Biochemist: The site on this PIN domain nuclease is largely helical, with greasy and aromatic side chains set among polar and charged ones. How does a nanobody cover the first kind without stranding the second away from water?

The target sequence: MIFVLDASAAFEVAFNRPRADKYRTLLMEADKIIAPHFYINEVSNVLSKYVRGGYINEQNAQLTLALMLQYVDEYEDSGENAVESLHEAIHLNHPAYDMYYFTLARRNAATLLTEDTALAQLAKEQGVFLA

The starting nanobody: QVQLVETGGGLVQAGGSLRLSCAASGNIFGLFIMGWYRQAPGKQRELVAAISSIGKTVYADSVQGRFTISRDNAKNAVYLQMNSLTPEDTAVYFCNAALVGKGPGGEIYDYWGQGTQVTVSS

Computed backbone of the complex, before any changes:
């Protein structure tokens, strides 16, 4: 089974949040885990906020980043689905950056892993697989 | 309280292999990031390898392709297989268990073993 991993679901696992066990099981059993390159930007941004806020130190953030980047087996070029993602963002009235995850999942018949309830509801309505 | 006990260190000739083991006590071992660090005399302690709760790994550049970290959650153990050893690998090796908490940044729990000496002779 192929999964598209959203940063929010990845943080559930990395920070042992309430739904972490669900995602751990799915990710450990996965045939392939993919994400757009934007995942890297999101993870880096969140970790930087945690360090600046005093919640983790820089060394732990660097290790956590390195491990979270290894959650993903293959990063997909956002240029390849940019036109489709813009179209869906306009048509579905949703932020374009989420549509990169959405369209990547649809293109690969993959299951989307996300903690974003709005994105999850949209995926359900449009027939994109959810976990 | 998590206690970590390393075993498997010793003296080995260059080109040889060793397998380090780290046994952990505690109920939530599977949630920890497990790691191996090393410290040579006069040097700062450095990361050698780490393994996440879902089994993904990272390695220091100097050991990539020669060392393999693994974990056995049923036995509460983590291992480091060290192949093609060189004198530069000589150090005290420490097992580490880290658990990031559940808040926005989380609390970090770090546990360390006492270390095991690895000496690689030329």
């Amino acid at each position: 089974m192929i999964f598209v991993l959203d940063a929010s679901a990845a943080f559930e696992v990395a920070f042992n949040r309430p739904r972490a066990d669900k995602y751990r099981t799915l990710l450990m059993e996965a045939d392939k885990i993919i994400a757009p390159h934007f995942y890297i930007n999101e993870v880096s941004n969140v970790l930087s906020k945690y360090v600046r806020g005093g919640y983790i130190n820089e060394q732990n953030a660097q290790l956590t980043l390195a491990l979270m980047l290894q959650y993903v087996d293959e990063y997909e070029d956002s240029g390849e689905n940019a036109v489709e993602s813009l179209h869906e963002a306009i048509h579905l009235n949703h932020p374009a950056y989420d549509m990169y995850y959405f369209t990547l999942a649809r293109r690969n018949a993959a299951t989307l892993l996300t903690e974003d309830t709005a994105l999850a509801q949209l995926a359900k309505e449009q027939g994109v697989f959810l976990a | 309280q998590v206690q970590l006990v390393e075993t498997g260190g010793g003296l080995v000739q260059a080109g040889g292999s060793l397998r380090l083991s780290c046994a952990a006590s505690g109920n939530i071992f599977g949630l920890f990031i497990m790691g191996w660090y090393r410290q040579a005399p006069g040097k700062q302690r450095e990361l050698v390898a780490a393994i996440s709760s879902i089994g993904k790994t990272v390695y220091a550049d100097s050991v990539q392709g020669r060392f393999t970290i693994s974990r056995d959650n049923a036995k509460n153990a983590v291992y480091l297989q060290m192949n093609s050893l060189t004198p530069e690998d000589t150090a005290v090796y420490f097992c580490n268990a880290a658990l990031v908490g559940k808040g926005p940044g989380g609390e970090i729990y770090d546990y360390w073993g006492q270390g095991t000496q690895v000496t690689v002779s030329s």

Structural biologist: That is the question to put to each mutation. All the structures and outcomes here are computed, and none rests on a binding measurement. Numbering runs sequentially along each chain, not by an antibody scheme. Each trial is compared with the parent, the best design so far.

Biochemist: Does I54P, in CDR2, make this a better or a worse binder?

Structural biologist: A worse one, by prediction. The binder's I54 lies against target R24, L27, M28 and Y71. Proline keeps L27 and Y71 and picks up V13, but gives up R24 and M28, while the binder's K102 leaves target N16. The compact ring probably covers this patch less well.

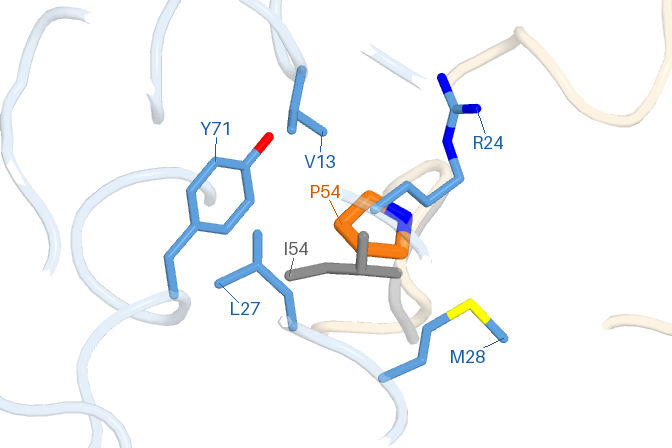
I54P near target V13, R24, L27, M28 and Y71, with the old side chain gray, the new one orange and target residues blue. Here and below, any dashes link polar atoms that lie close in one sampled model; the discussion ignores those that don't recur across predictions.

Biochemist: Does L31I, in CDR1, raise, lower or preserve binding?

Structural biologist: It raises predicted binding, so it is carried forward. Leucine rests on target N16; isoleucine also reaches target R24. The shifted branch may suit arginine's hydrocarbon stem, enough to offset the binder's K102 losing target N16 and its I108 losing target I56.

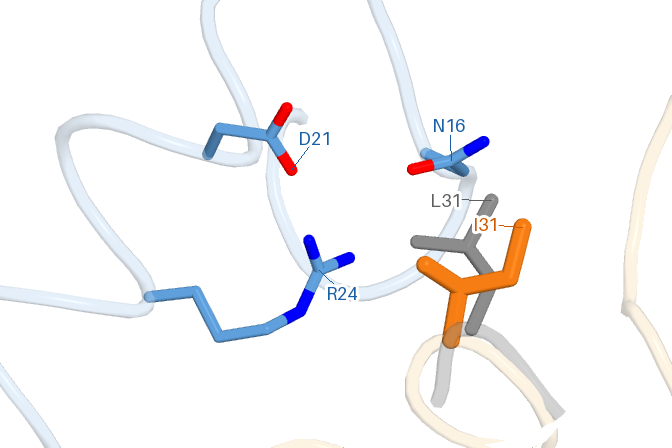
L31I beside target N16, D21 and R24.

Biochemist: Does the S52R variant, in CDR2, bind less well than the parent?

Structural biologist: Yes, far less well in the prediction. Serine only grazes target L67 and Y71, and with arginine the binder has no reliable placement. A long cation may not fit there, but there are no trustworthy contacts to confirm that.

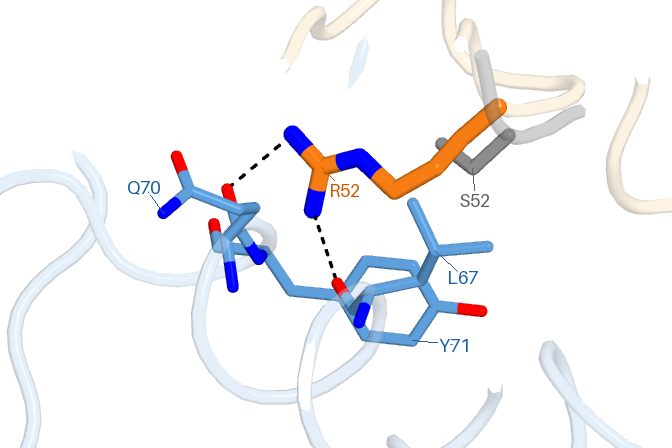
S52R with target L67, Q70 and Y71.

Biochemist: If a variant with I33L in CDR1 and K56E in CDR2 were built, would it beat the parent?

Structural biologist: Probably not; it is expected to fall far short. In the parent, I33 sits on target L67, while K56 lies along target Q70 and Y71 and forms a salt bridge with target D73. The variant's pose is uncertain. Glutamate could turn that attraction into repulsion, though I33L may share the blame.

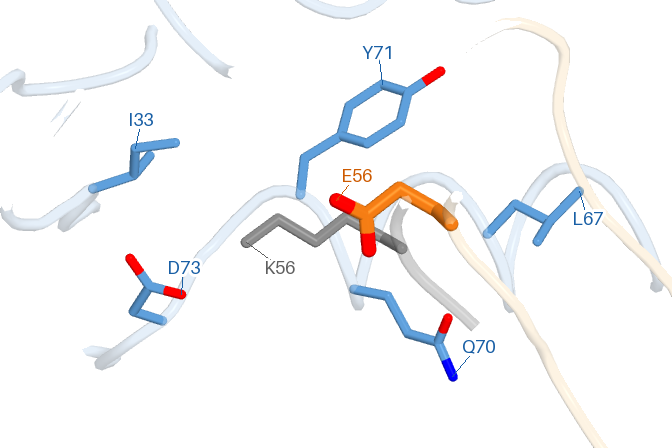
K56E near target L67, Q70, Y71 and D73.

Biochemist: Is the interaction likely to be reinforced by A50W with K56E, both in CDR2?

Structural biologist: No, it is likely to be badly undermined. The binder's A50 just brushes target L63 and L67, so tryptophan may crowd them, and the lysine that pairs with target D73 is gone again. No convincing pose emerges. K56E is a recurring suspect, but it is never tested alone.

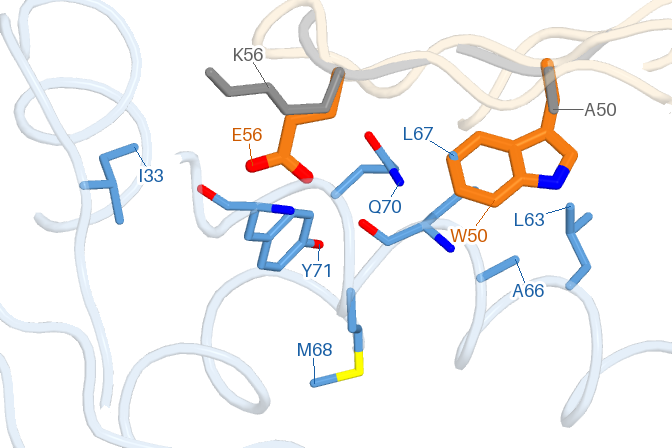
K56E and A50W, with the variant laid onto the earlier design's pose, near target L63, L67, Q70 and Y71.

Biochemist: If the binder carried S53Y, in CDR2, would binding get stronger?

Structural biologist: No, it is predicted to weaken sharply. Serine both touches target R24 and hydrogen-bonds to it. Tyrosine keeps the touch but loses the bond, presumably because its hydroxyl sits much farther from the backbone.

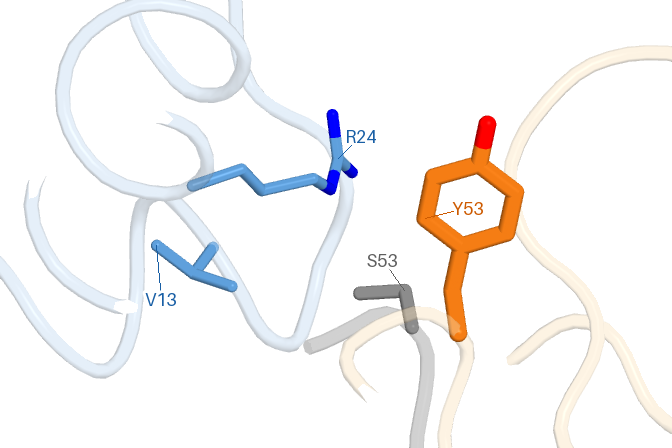
S53Y beside target V13 and R24.

Biochemist: Do I31D in CDR1 and G101I in CDR3 give a better or a worse binder?

Structural biologist: A worse one, as modelled. Aspartate keeps target N16 and trades isoleucine's packing on target R24 for a salt bridge, but it also comes close to the like charge of target D21. At 101, glycine skims target F15 and I56, and isoleucine skims only F15. Repulsion may cancel the new bridge, though either mutation could be responsible.

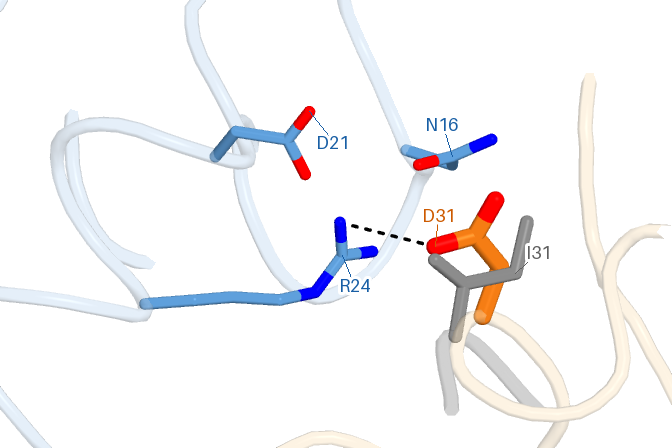
I31D among target N16, D21 and R24.

Biochemist: Do T57L in CDR2 and I108L in CDR3 raise, lower or preserve binding?

Structural biologist: They lower computed binding greatly. The binder's T57 lightly touches target L67 and Q70, and leucine retains only Q70. At 108, a glancing contact with target N60 becomes real packing. These small shifts do not explain so large a drop.

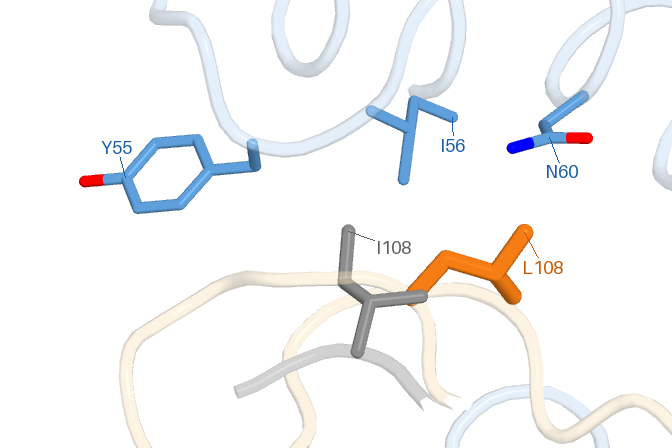
I108L near target Y55, I56 and N60.

Biochemist: Does a variant with A50M and V58Y, in CDR2, bind less well than the parent?

Structural biologist: Yes, it is predicted to bind far less well. In the parent, V58 nestles against target A66 and L67, and A50 lies near target L63 and L67. With both enlarged, the complex has no dependable pose. Crowding against that helix is plausible, but I cannot assign it to either mutation.

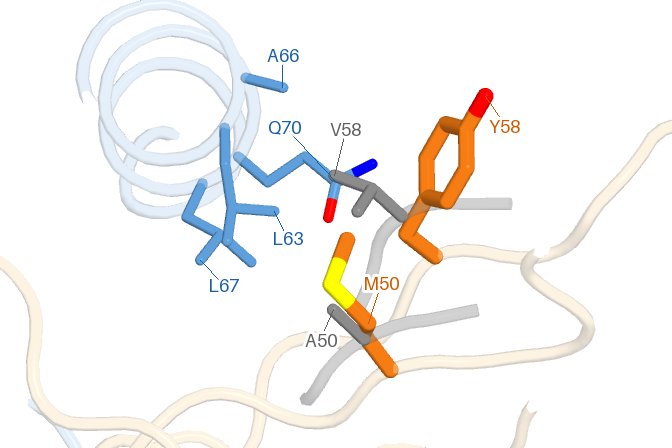
V58Y and A50M with target L63, A66, L67 and Q70.

Biochemist: Would a K102S variant, in CDR3, beat the parent?

Structural biologist: Probably not; they are expected to be even, so the parent stays. Lysine has no lasting target contact here, and serine merely grazes target F15 and N16. The binder's V100 swaps target F15 for N60, which looks like an even exchange.

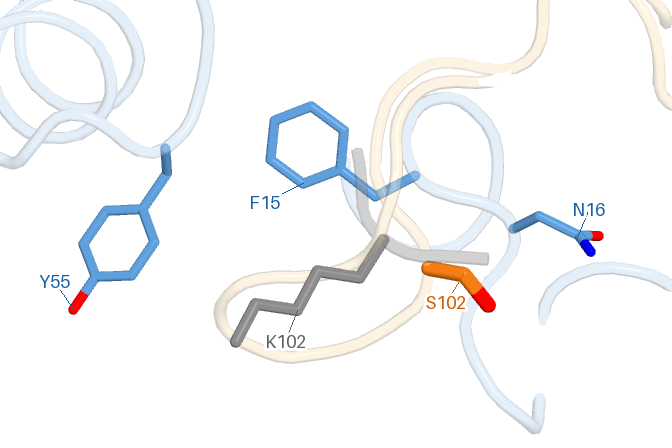
K102S near target F15, N16 and Y55.

Biochemist: Are V58N in CDR2 and I108F in CDR3 likely to reinforce the interaction?

Structural biologist: No, they are likely to undermine it severely. Asparagine hardly touches target A66 and L67, where valine fits snugly. Phenylalanine at 108 settles on target I56, replacing a faint contact with target N60. A polar amide probably suits the greasy patch poorly, although the two effects are not separated.

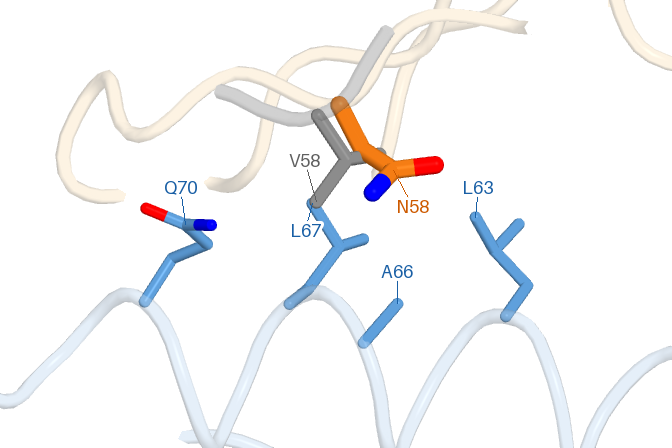
V58N facing target L63, A66, L67 and Q70.

Biochemist: With V58F alone, would binding get stronger?

Structural biologist: No, it is predicted to weaken. Phenylalanine holds on to target A66 but loses L67. Since tyrosine and asparagine also appear in losing variants, I infer that this position needs compactness as well as hydrophobicity.

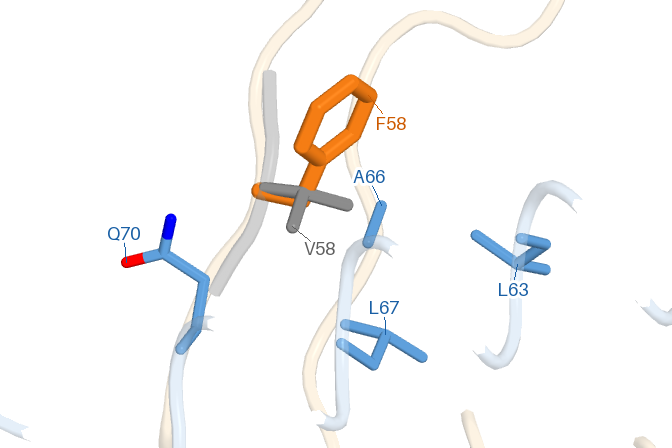
V58F beside target L63, A66, L67 and Q70.

Biochemist: Does V100M, in CDR3, make a better or a worse binder?

Structural biologist: A better one, by prediction, and it joins L31I in the parent. Valine rests on target F15; methionine keeps that contact and extends to target N60. Its longer, flexible chain seems able to fill space that valine cannot reach.

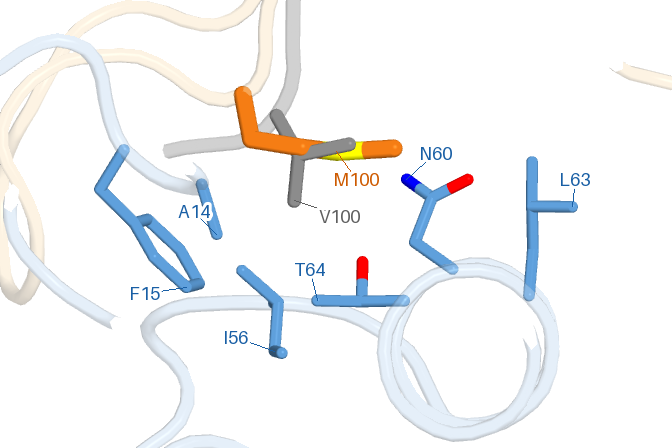
V100M among target F15, I56, N60 and L63.

Biochemist: Does G101R, next along CDR3, raise, lower or preserve binding?

Structural biologist: It lowers modelled binding. Glycine brushes target F15 and N16, while arginine finds no consistent partner. The contacts explain little; the loop may depend on glycine's small size or backbone freedom.

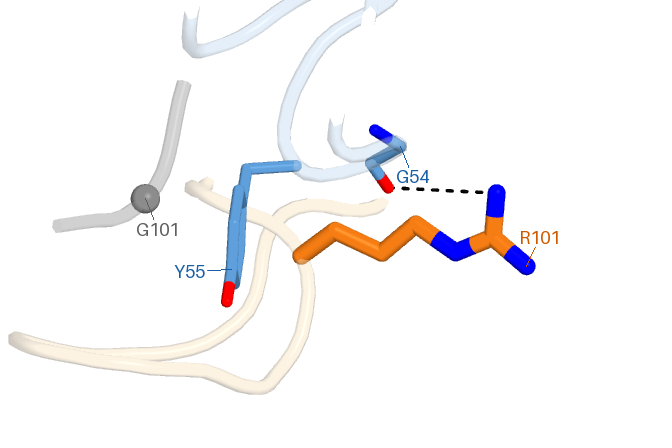
G101R, with the old binder laid onto the new pose, near target G54 and Y55.

Biochemist: Does a variant with S53E in CDR2 and G101F in CDR3 bind less well than the parent?

Structural biologist: Yes, less well in the prediction. Glutamate replaces serine's hydrogen bond to target R24 with a salt bridge, and phenylalanine lies firmly on target F15 and N16. The binder's A50 also gains target L63, and its K102 hydrogen-bonds to the backbone of target G54. Those gains do not account for the decline. Desolvating the glutamate or losing the glycine might cost more than they return.

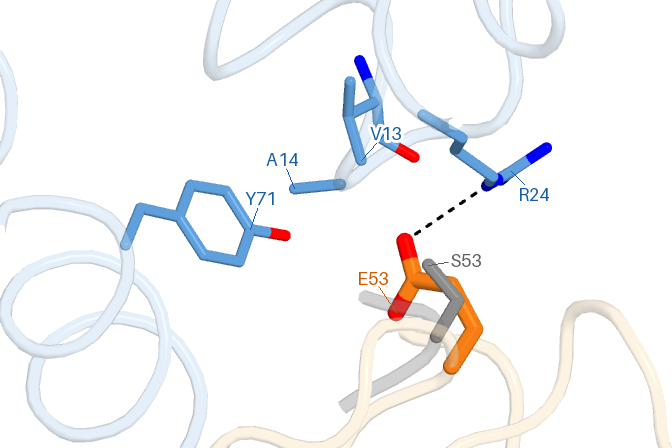
S53E near target V13, A14, R24 and Y71.

Biochemist: Would a G105R variant, in CDR3, beat the parent?

Structural biologist: Probably not; the prediction has them level, and the parent is retained. Glycine just skims target Y55, and arginine makes no persistent contact. It probably points into solvent, where its charge matters little.

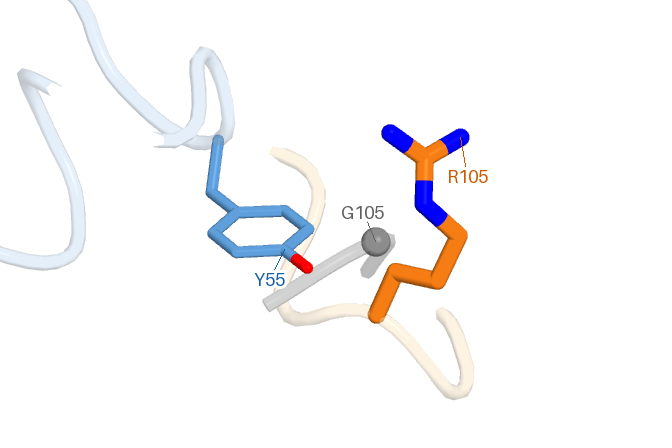
G105R near target Y55.

Biochemist: Are S52D in CDR2 and P104T in CDR3 likely to reinforce the interaction?

Structural biologist: Yes, it is likely reinforced, and both are carried forward. Aspartate keeps serine's contact with target L67 and adds a hydrogen bond to target Y71, while threonine gives up proline's packing on target Y55. The pose shifts: the binder's F32 gains target F15 and I56, and its I33 gains target L63. In exchange, binder S53 no longer packs against target R24, K56 loses its bridge to target D73, and M100 leaves target N60. The new bond or a freer CDR3 could drive this; neither mutation is isolated.

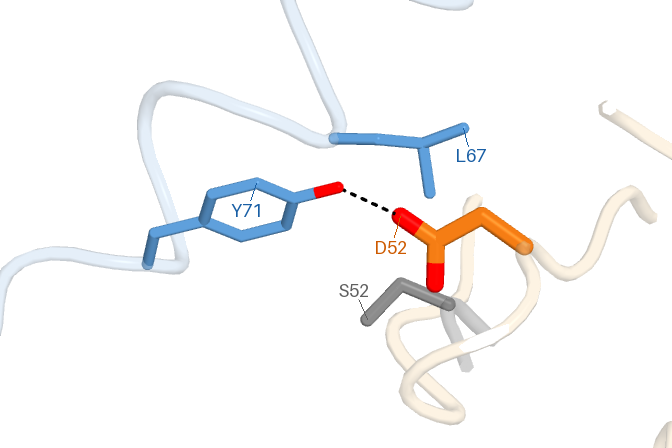
S52D beside target L67 and Y71.

Biochemist: If the binder carried M100R, in CDR3, would binding get stronger?

Structural biologist: No, it is expected to weaken greatly. In this parent, methionine lies among target F15, Y50, Y55 and I56. Arginine keeps only F15 of these and hydrogen-bonds to the backbone of target A14. The pose moves, and although the binder's I108 gains target N60, its F32 loses target F15 and I56 and its I33 loses target L63. A charged tip appears to suit this hydrophobic cluster poorly.

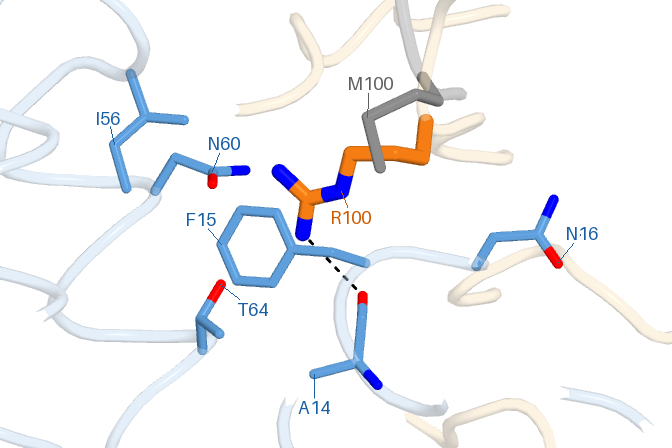
M100R, with the old binder laid onto the new pose, near target A14, F15, I56 and N60.

Biochemist: Which design comes out best overall?

Structural biologist: The one carrying L31I, S52D, V100M and P104T. It is predicted to bind far better than the start, and its interface is modelled with confidence.

Its sequence: QVQLVETGGGLVQAGGSLRLSCAASGNIFGIFIMGWYRQAPGKQRELVAAIDSIGKTVYADSVQGRFTISRDNAKNAVYLQMNSLTPEDTAVYFCNAALMGKGTGGEIYDYWGQGTQVTVSS

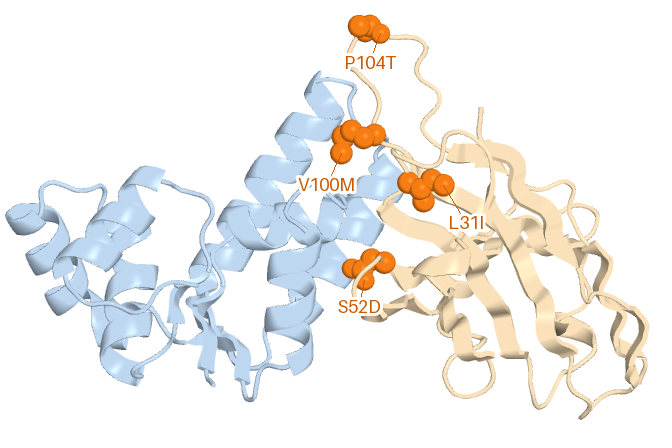
The whole final complex, with the target pale blue, the binder pale orange and side chains that differ from the start as orange spheres.

Biochemist: So what does this target want from a binder?

Structural biologist: The predictions favor well-fitted hydrophobic side chains on its greasy patches. Around target F15 and I56, that means the binder's aromatic F32 and a long, uncharged M100. Around target L63 and L67, it means modest aliphatic residues: binder I33, A50 and V58, with framework L47. The binder's I54 covers the patch formed by target V13, R24, L27, M28 and Y71. Isoleucine is favored at binder position 31, though it makes no firm contact in the final pose.

Beside these patches, the predictions favor short polar groups: binder S53 bonding to target R24 and, with less certain credit, D52 bonding to target Y71. The binder's K56 lies along target Q70 and Y71, and its G101 pairs backbone to backbone with target Y55. Binder Y109 covers the target loop from G54 to N57, D110 bonds to target N57 and N60, and framework Y37 bonds to target Q59, but these three are never varied.

The predictions argue against proline at binder position 54, arginine at 52 or 100, aromatic bulk at 53 or 58, and replacing G101. Evidence against enlarging 50 or reversing the charge at 56 comes only from paired mutations. Positions 102 and 105 tolerate the changes tried. Avoid relying on a new salt bridge alone: both variants that form one with target R24 are predicted to bind less well than their parents.